The target is an HTH MarR-type domain-containing protein from Amycolatopsis.

Target sequence: MPQEEQDAFDRDPLWTQIGQVIWLLRQTEQNHLPPLRTIEVASAMRIHQTRASELLNDLERLRRVKATKKGRQVTWSLGPEEL

Starting minibinder: PPLPSERERRELKRLLDEIFEVVERIRKAAPGDERVQREAFLLKAEGGIQFRAAMHGRASAEDVRRILKRILRELKRILEAALQ

In silico complex, binder last:
């Protein structure tokens, strides 16, 4: 296992929903993609949009993700605690 | 779910490798198409998440195999559209 993946597993393993969100948002930044909408996070994780929203809001309260308003929609990126 | 057998691990790894290969082909076939690149990325991410879940006993190998095959079919459809 690459060292970077092992370090991520030590904090939030990819089989946990928190780990999946953080990994997914880090991948979007590393691949120079625009921040994801809630429905896109839900699609990649194969969970309902309501659960994705709940999870993202919880992580935002912890400053681990950041919500940015883009028109009528909210997009998500890594928060200060992950930088 | 039980951990995947050696045969199941090899099969899932083969499927994931092919997913990564098709995504790279899509990247090359439609380099300026942000919508297509984003869709391919999300499908690849879904596959990676499911593969790791199976390897750690959090999802059954059979369920993940079906999911990876669906992802691969969708990516191939995207690639075919991008080539023509």

All structures here are computed, so every effect on binding is a prediction rather than a measurement.

When it comes to the binder swaps R27->Q/I49->Q/I67->T, predicted binding falls sharply below that of the template, the best design so far. In the template, I49 on helix 2 rests against target Q20 and W23, I67 on helix 3 meets target R46, and R27 on helix 1 has no steady partner. The mutant cannot be placed reliably. Making the isoleucines polar may remove useful nonpolar surface, although the swaps cannot be judged separately.

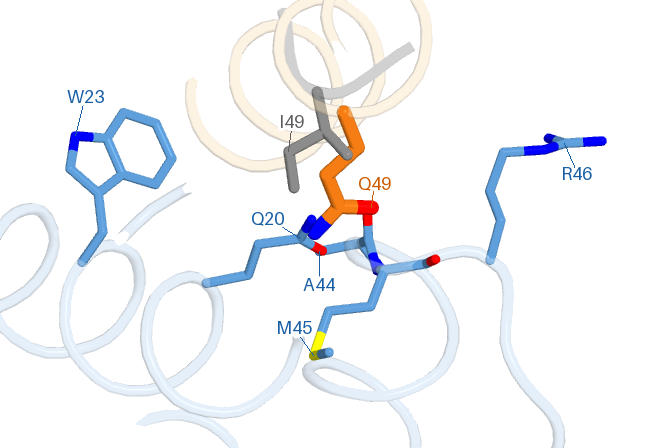
I49->Q beside target Q20, W23 and R46, with the old side chain gray, the new one orange and the target's residues blue. In every panel, a dashed line is a polar contact in that particular model; the description keeps to bonds found in a majority of the models.

With R38->D/F41->T included, the binder is expected to underperform the template badly, and no dependable pose emerges. On helix 2, R38 hydrogen-bonds to the backbone of target P34 and P35 and pairs with target E40, while F41 covers target L24, Q27, T28 and L33. Aspartate would repel E40, and threonine would cover much less surface, so either could be responsible.

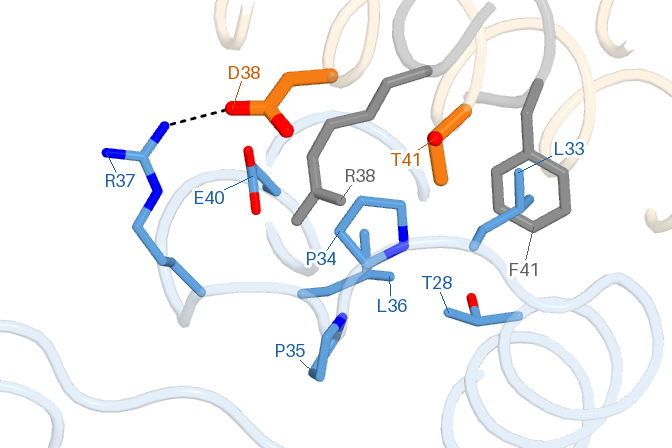
R38->D/F41->T with target T28, L33, P34, P35 and E40.

Setting Q37->L/E46->S against the template gives the predicted advantage to the mutant. Binder position 37 has no steady contact before or after. At binder position 46, also on helix 2, glutamate's salt bridge to target R46 gives way to a serine hydrogen bond with the backbone of target A44, and binder F41 also reaches target N31. A small hydroxyl may suit this close approach, though the leucine could contribute. Both swaps enter the template.

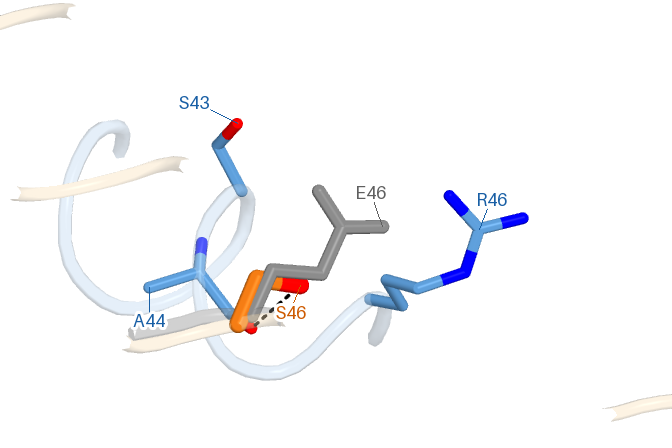
E46->S with target S43, A44 and R46.

In the case of H56->E, modelled binding gets much worse. The histidine, on helix 2, lies against target W15, whereas the glutamate mutant has no credible docked position. Exchanging a ring for a negative charge may weaken this contact in the present template.

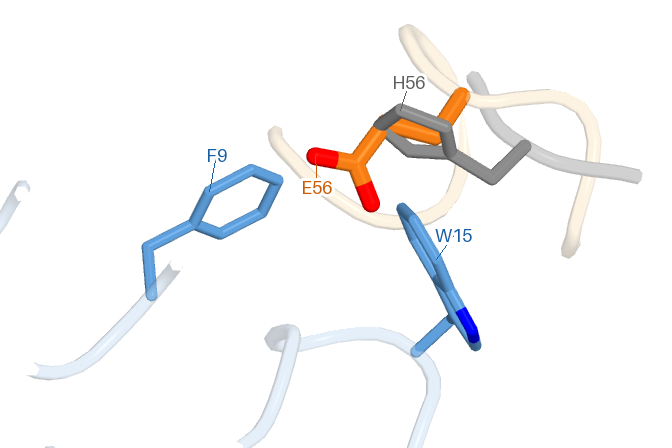
H56->E with target F9 and W15.

A binder carrying Q50->E is predicted to trail the template by a wide margin. This helix 2 position stays against target R46 and gains a salt bridge to it, while binder R38 loses its hydrogen bond to target P34. The cost of stripping water from a carboxylate may outweigh the new charge pair.

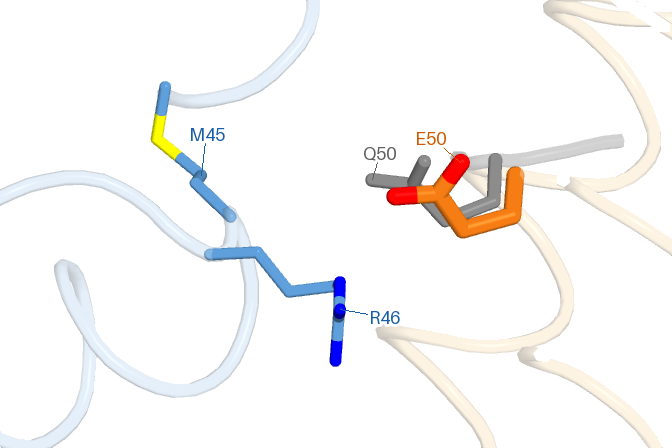
Q50->E with target M45 and R46.

Between I67->L and the template, the computed advantage lies heavily with the template. Both side chains reach from helix 3 to target R46, and they differ only in branching. The contacts do not explain so large a loss.

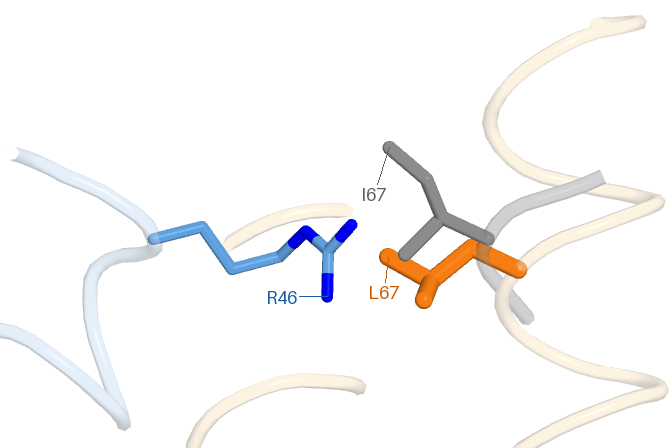
I67->L with target R46.

As for I67->F, predicted binding declines. Phenylalanine meets target R46 just as isoleucine does. Although aromatic rings can stack favorably with arginine, the ring alone brings no benefit here.

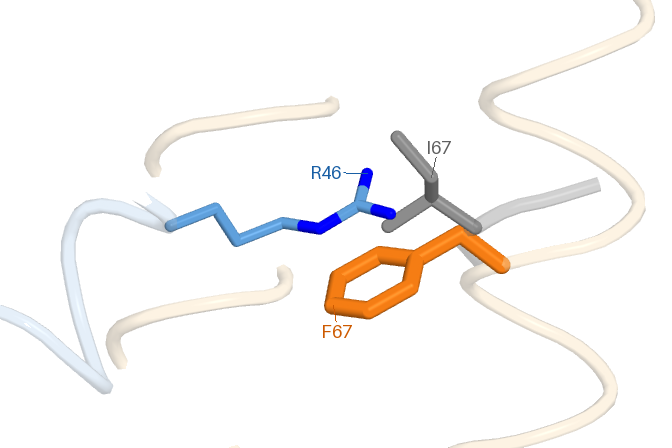
I67->F with target R46.

With I67->Y in place, the binder is expected to outbind the template by a wide margin, and the swap is kept. Tyrosine also lies against target R46, and binder D63 now forms a salt bridge with that arginine. Since phenylalanine differs only by lacking the hydroxyl, that group seems decisive, perhaps by helping to settle the arginine within reach of D63.

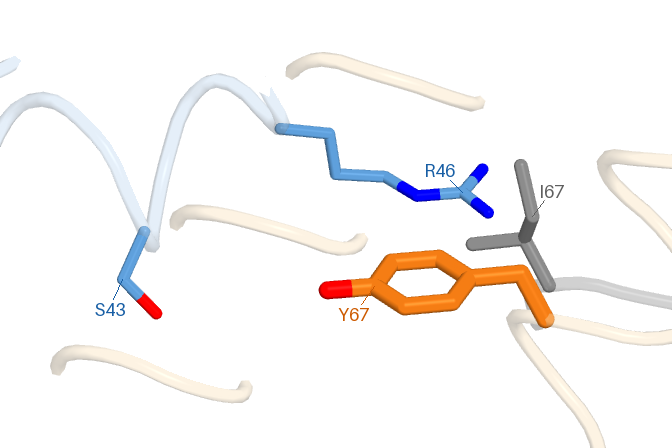
I67->Y with target S43 and R46.

Comparing Q50->K/H56->L with the template, the prediction strongly favors the template. The mutant has no reliable pose to replace the one in which binder Q50 meets target R46 and binder H56 meets target W15. Lysine would put like charges together, and leucine removes an aromatic ring, but their effects are not separable.

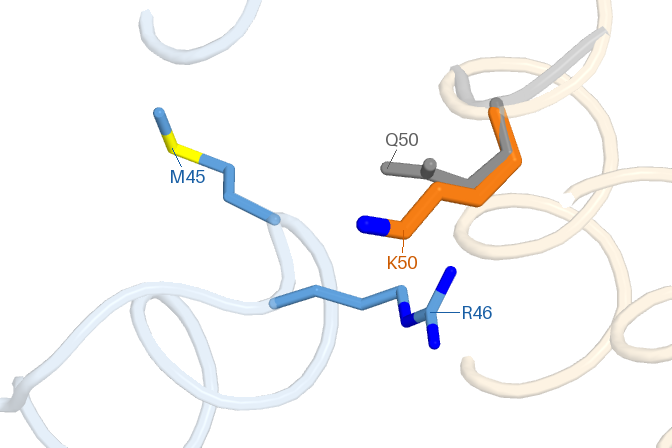
Q50->K, laid onto the template's pose, with target M45 and R46.

When it comes to S46->Y/R52->T/H56->N, modelled binding drops steeply, and the binder's placement becomes uncertain. In the template these helix 2 residues touch target A44, L14 and W15, respectively. Tyrosine may crowd the backbone that serine bonds to, while the other replacements may be too short to reach their partners.

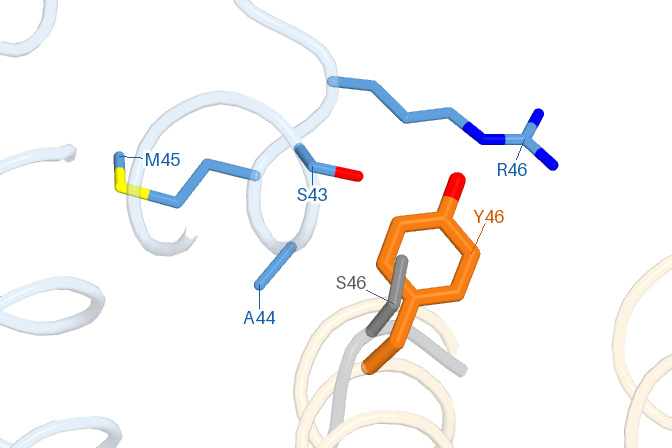
S46->Y with target S43, A44, M45 and R46.

As long as L42->F is included, the binder is expected to fall far short of the template. Leucine on helix 2 fits against target L36 and E40. Phenylalanine instead lies among target L14, Q20, W23, L24, A44 and M45 in a shifted pose, and binder R38 loses its backbone hydrogen bonds. The ring probably does not fit the original site, and its new neighbors do not compensate.

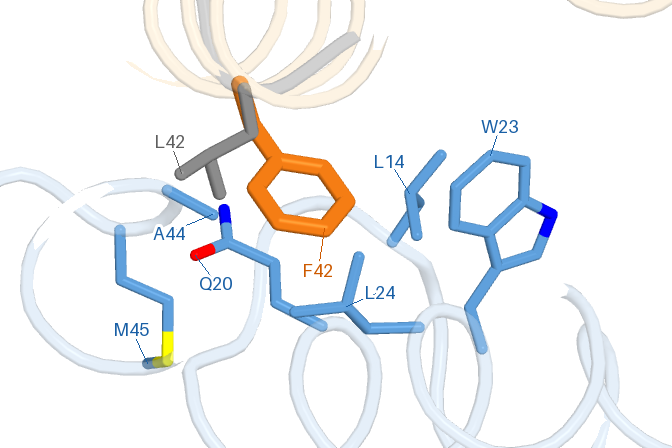
L42->F with target L14, Q20, W23, L24, A44 and M45, the old binder laid onto the new pose.

S46->A against the template yields a large predicted advantage for the template. Alanine cannot make serine's hydrogen bond to the backbone of target A44, and the binder docks differently, with this residue against target W23. Smallness is apparently insufficient, and the hydroxyl seems to help fix the orientation.

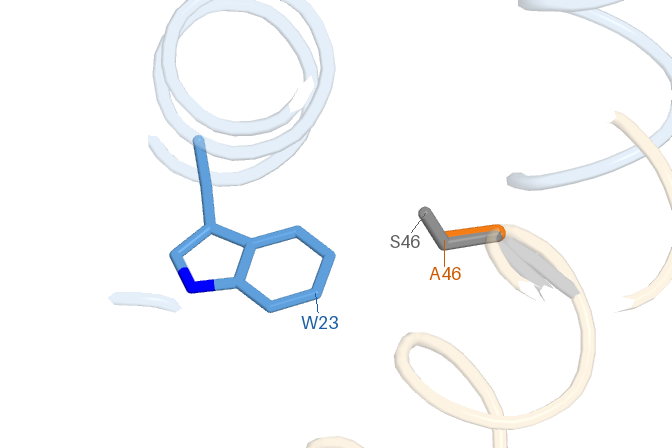
S46->A with target W23, the old binder laid onto the new pose.

With R38->S/I49->V/D63->G, predicted binding stays about where it was. The pose nevertheless changes: binder residue 38 leaves target P34, P35 and E40 for L14, residue 49 moves from target Q20 and W23 to E40 and A44, and residue 63 trades its salt bridge with target R46 for a glancing contact with L33. The tie thus says little about tolerance within the original interface, and the template is retained.

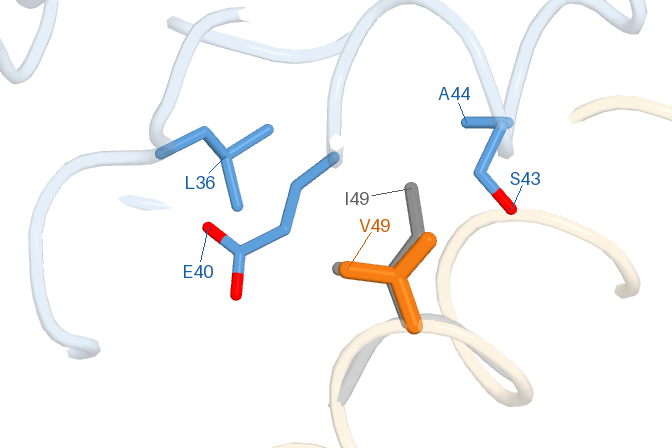
I49->V with target L36, E40, S43 and A44, the old binder laid onto the new pose.

A binder bearing L42->G is predicted to do much worse than the template, and it finds no convincing pose. Glycine removes the side chain that meets target L36 and E40 and may also loosen helix 2. Together with the phenylalanine result, this suggests a site suited to leucine's intermediate size.

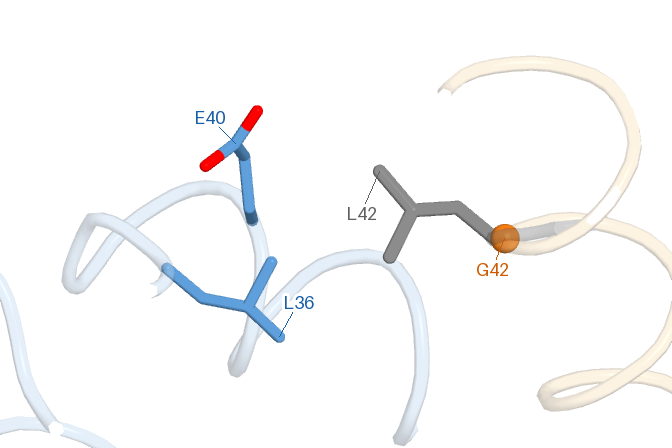
L42->G, laid onto the template's pose, with target L36 and E40.

Between F41->H and the template, the computed advantage goes to the mutant, which becomes the new template. Histidine keeps the contacts with target Q27, T28 and L33, gives up N31, and hydrogen-bonds to T28. A polar ring plausibly suits this partly polar patch. Elsewhere, binder E34 meets target P34, binder Q50 hydrogen-bonds to target R46, and binder R52 pairs with target D12.

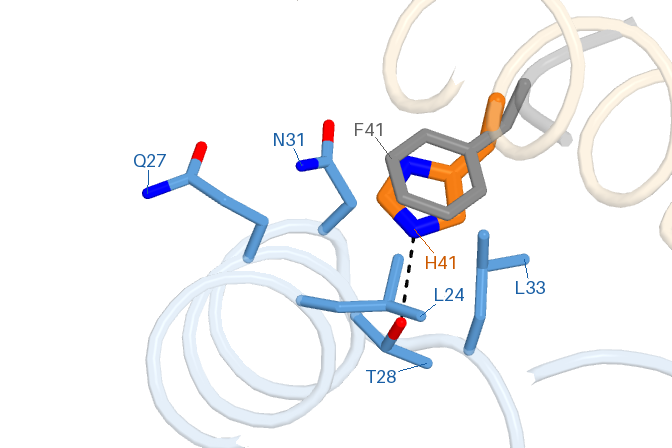
F41->H with target L24, Q27, T28, N31 and L33.

As for L37->R/I49->V/R70->Y, expected binding deteriorates greatly. Binder R37 reaches the backbone of target N31 and sits against L33, which leucine only grazes. Valine keeps target Q20 and W23, and tyrosine on helix 3 removes a positive charge near target R46 without making a steady contact. These changes look harmless, but binder Q50 loses its hydrogen bond to target R46, and binder R52 and H56 lose their polar links to target D12. No single swap can be blamed.

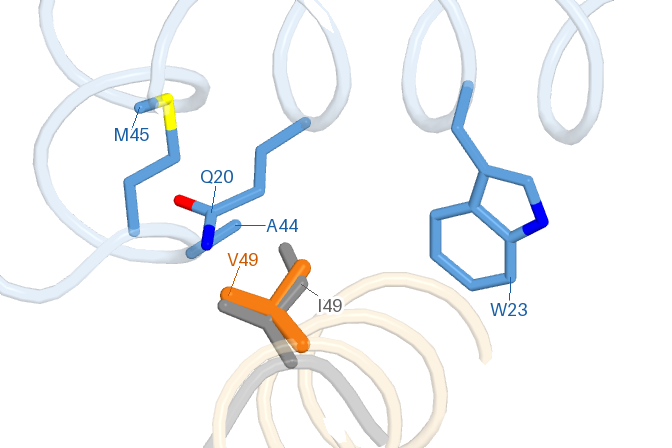
I49->V with target Q20, W23, A44 and M45.

With S46->K/Q50->E present, the binder is predicted to lag far behind the template, and its docking is unresolved. The swaps replace the side chains that hydrogen-bond to target A44 and R46. Glutamate is already unfavorable alone in an earlier template, and lysine may add crowding and repulsion near the target's arginine.

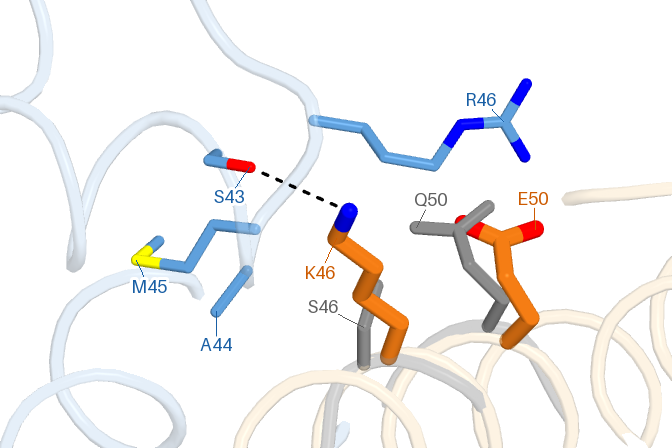
S46->K/Q50->E with target S43, A44, M45 and R46.

Weighing Q50->N against the template, the predicted advantage rests with the template. Asparagine still touches target R46 but no longer hydrogen-bonds to it, and binder R52 and H56 lose their links to target D12. The amide is the same, so glutamine's extra reach probably matters.

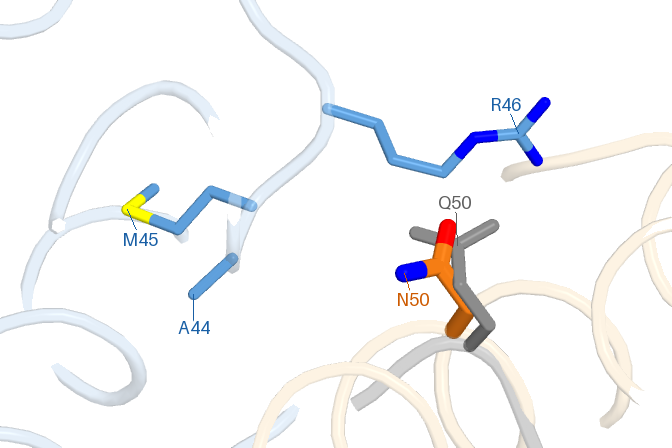
Q50->N with target A44, M45 and R46.

When it comes to G48->A/H56->E/R58->Q, modelled binding improves, and all these swaps are kept. Alanine on helix 2 meets target W23, where glycine has no steady contact. Binder Q58, in the following loop, preserves arginine's hydrogen bonds to the backbone of target L14 and W15. Binder E56 only brushes target P13 and W15, giving up histidine's contacts with F9 and D12. On helix 1, binder D17 and F20 now engage the target's N-terminus, although binder R52 loses its salt bridge to target D12 and binder Q50 its hydrogen bond to target R46. Since H56->E alone is strongly unfavorable in an earlier template, its effect seems to depend on context, and the gain belongs to the combination.

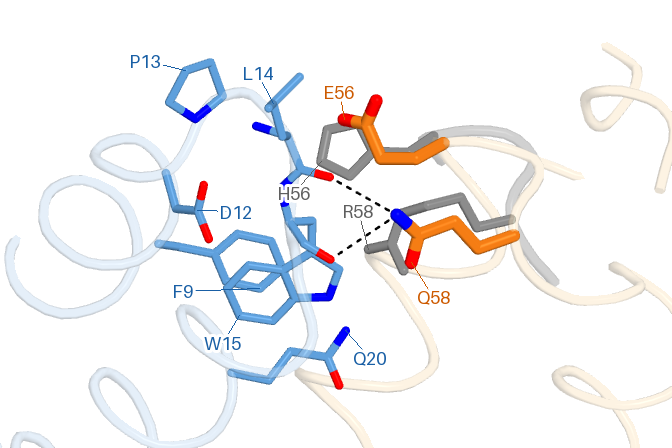
R58->Q/H56->E with target F9, D12, P13, L14, W15 and Q20.

This mutant is the best design overall, with a confidently modelled interface and far better predicted binding than the starting binder. It carries Q37->L/F41->H/E46->S/G48->A/H56->E/R58->Q/I67->Y.

Final sequence: PPLPSERERRELKRLLDEIFEVVERIRKAAPGDERVLREAHLLKASGAIQFRAAMEGQASAEDVRRYLKRILRELKRILEAALQ

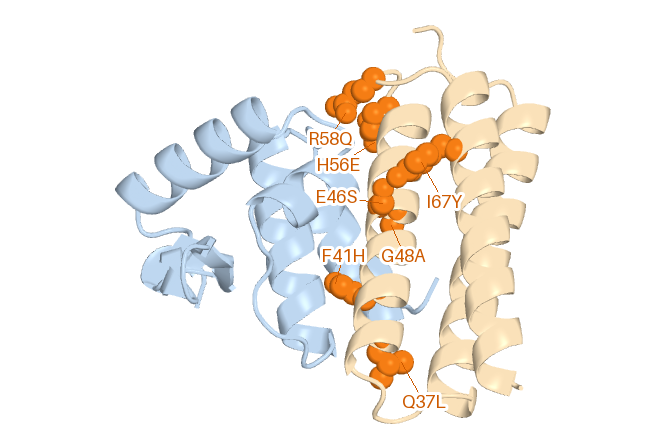
The final complex, with the target pale blue, the binder pale orange and side chains that differ from the start as orange spheres.

The predictions favor an interface carried by binder helix 2. Single swaps support a polar ring at position 41 against target T28, leucine at 42 against target L36 and E40, serine at 46 for the backbone of target A44, and glutamine at 50 beside target M45 and R46. On helix 3, they favor tyrosine at 67 against target R46, with binder D63 supplying the countercharge.

Contacts and combined swaps give weaker support to arginine at binder position 38 for target P34, P35 and E40, and to nonpolar A45, A48 and I49 against target W23. The same holds for binder R52 and Q58 around target W15, and for binder L16, D17, F20 and K44 along the target's N-terminal segment.

The models disfavor phenylalanine or glycine at binder position 42, alanine at 46, glutamate or asparagine at 50, and leucine or phenylalanine at 67, while glutamate at 56 is supported only alongside its companion swaps. Overall, they favor side chains of fitting size with well-placed hydrogen bonds, and an added salt bridge or extra bulk is no assurance of better predicted binding.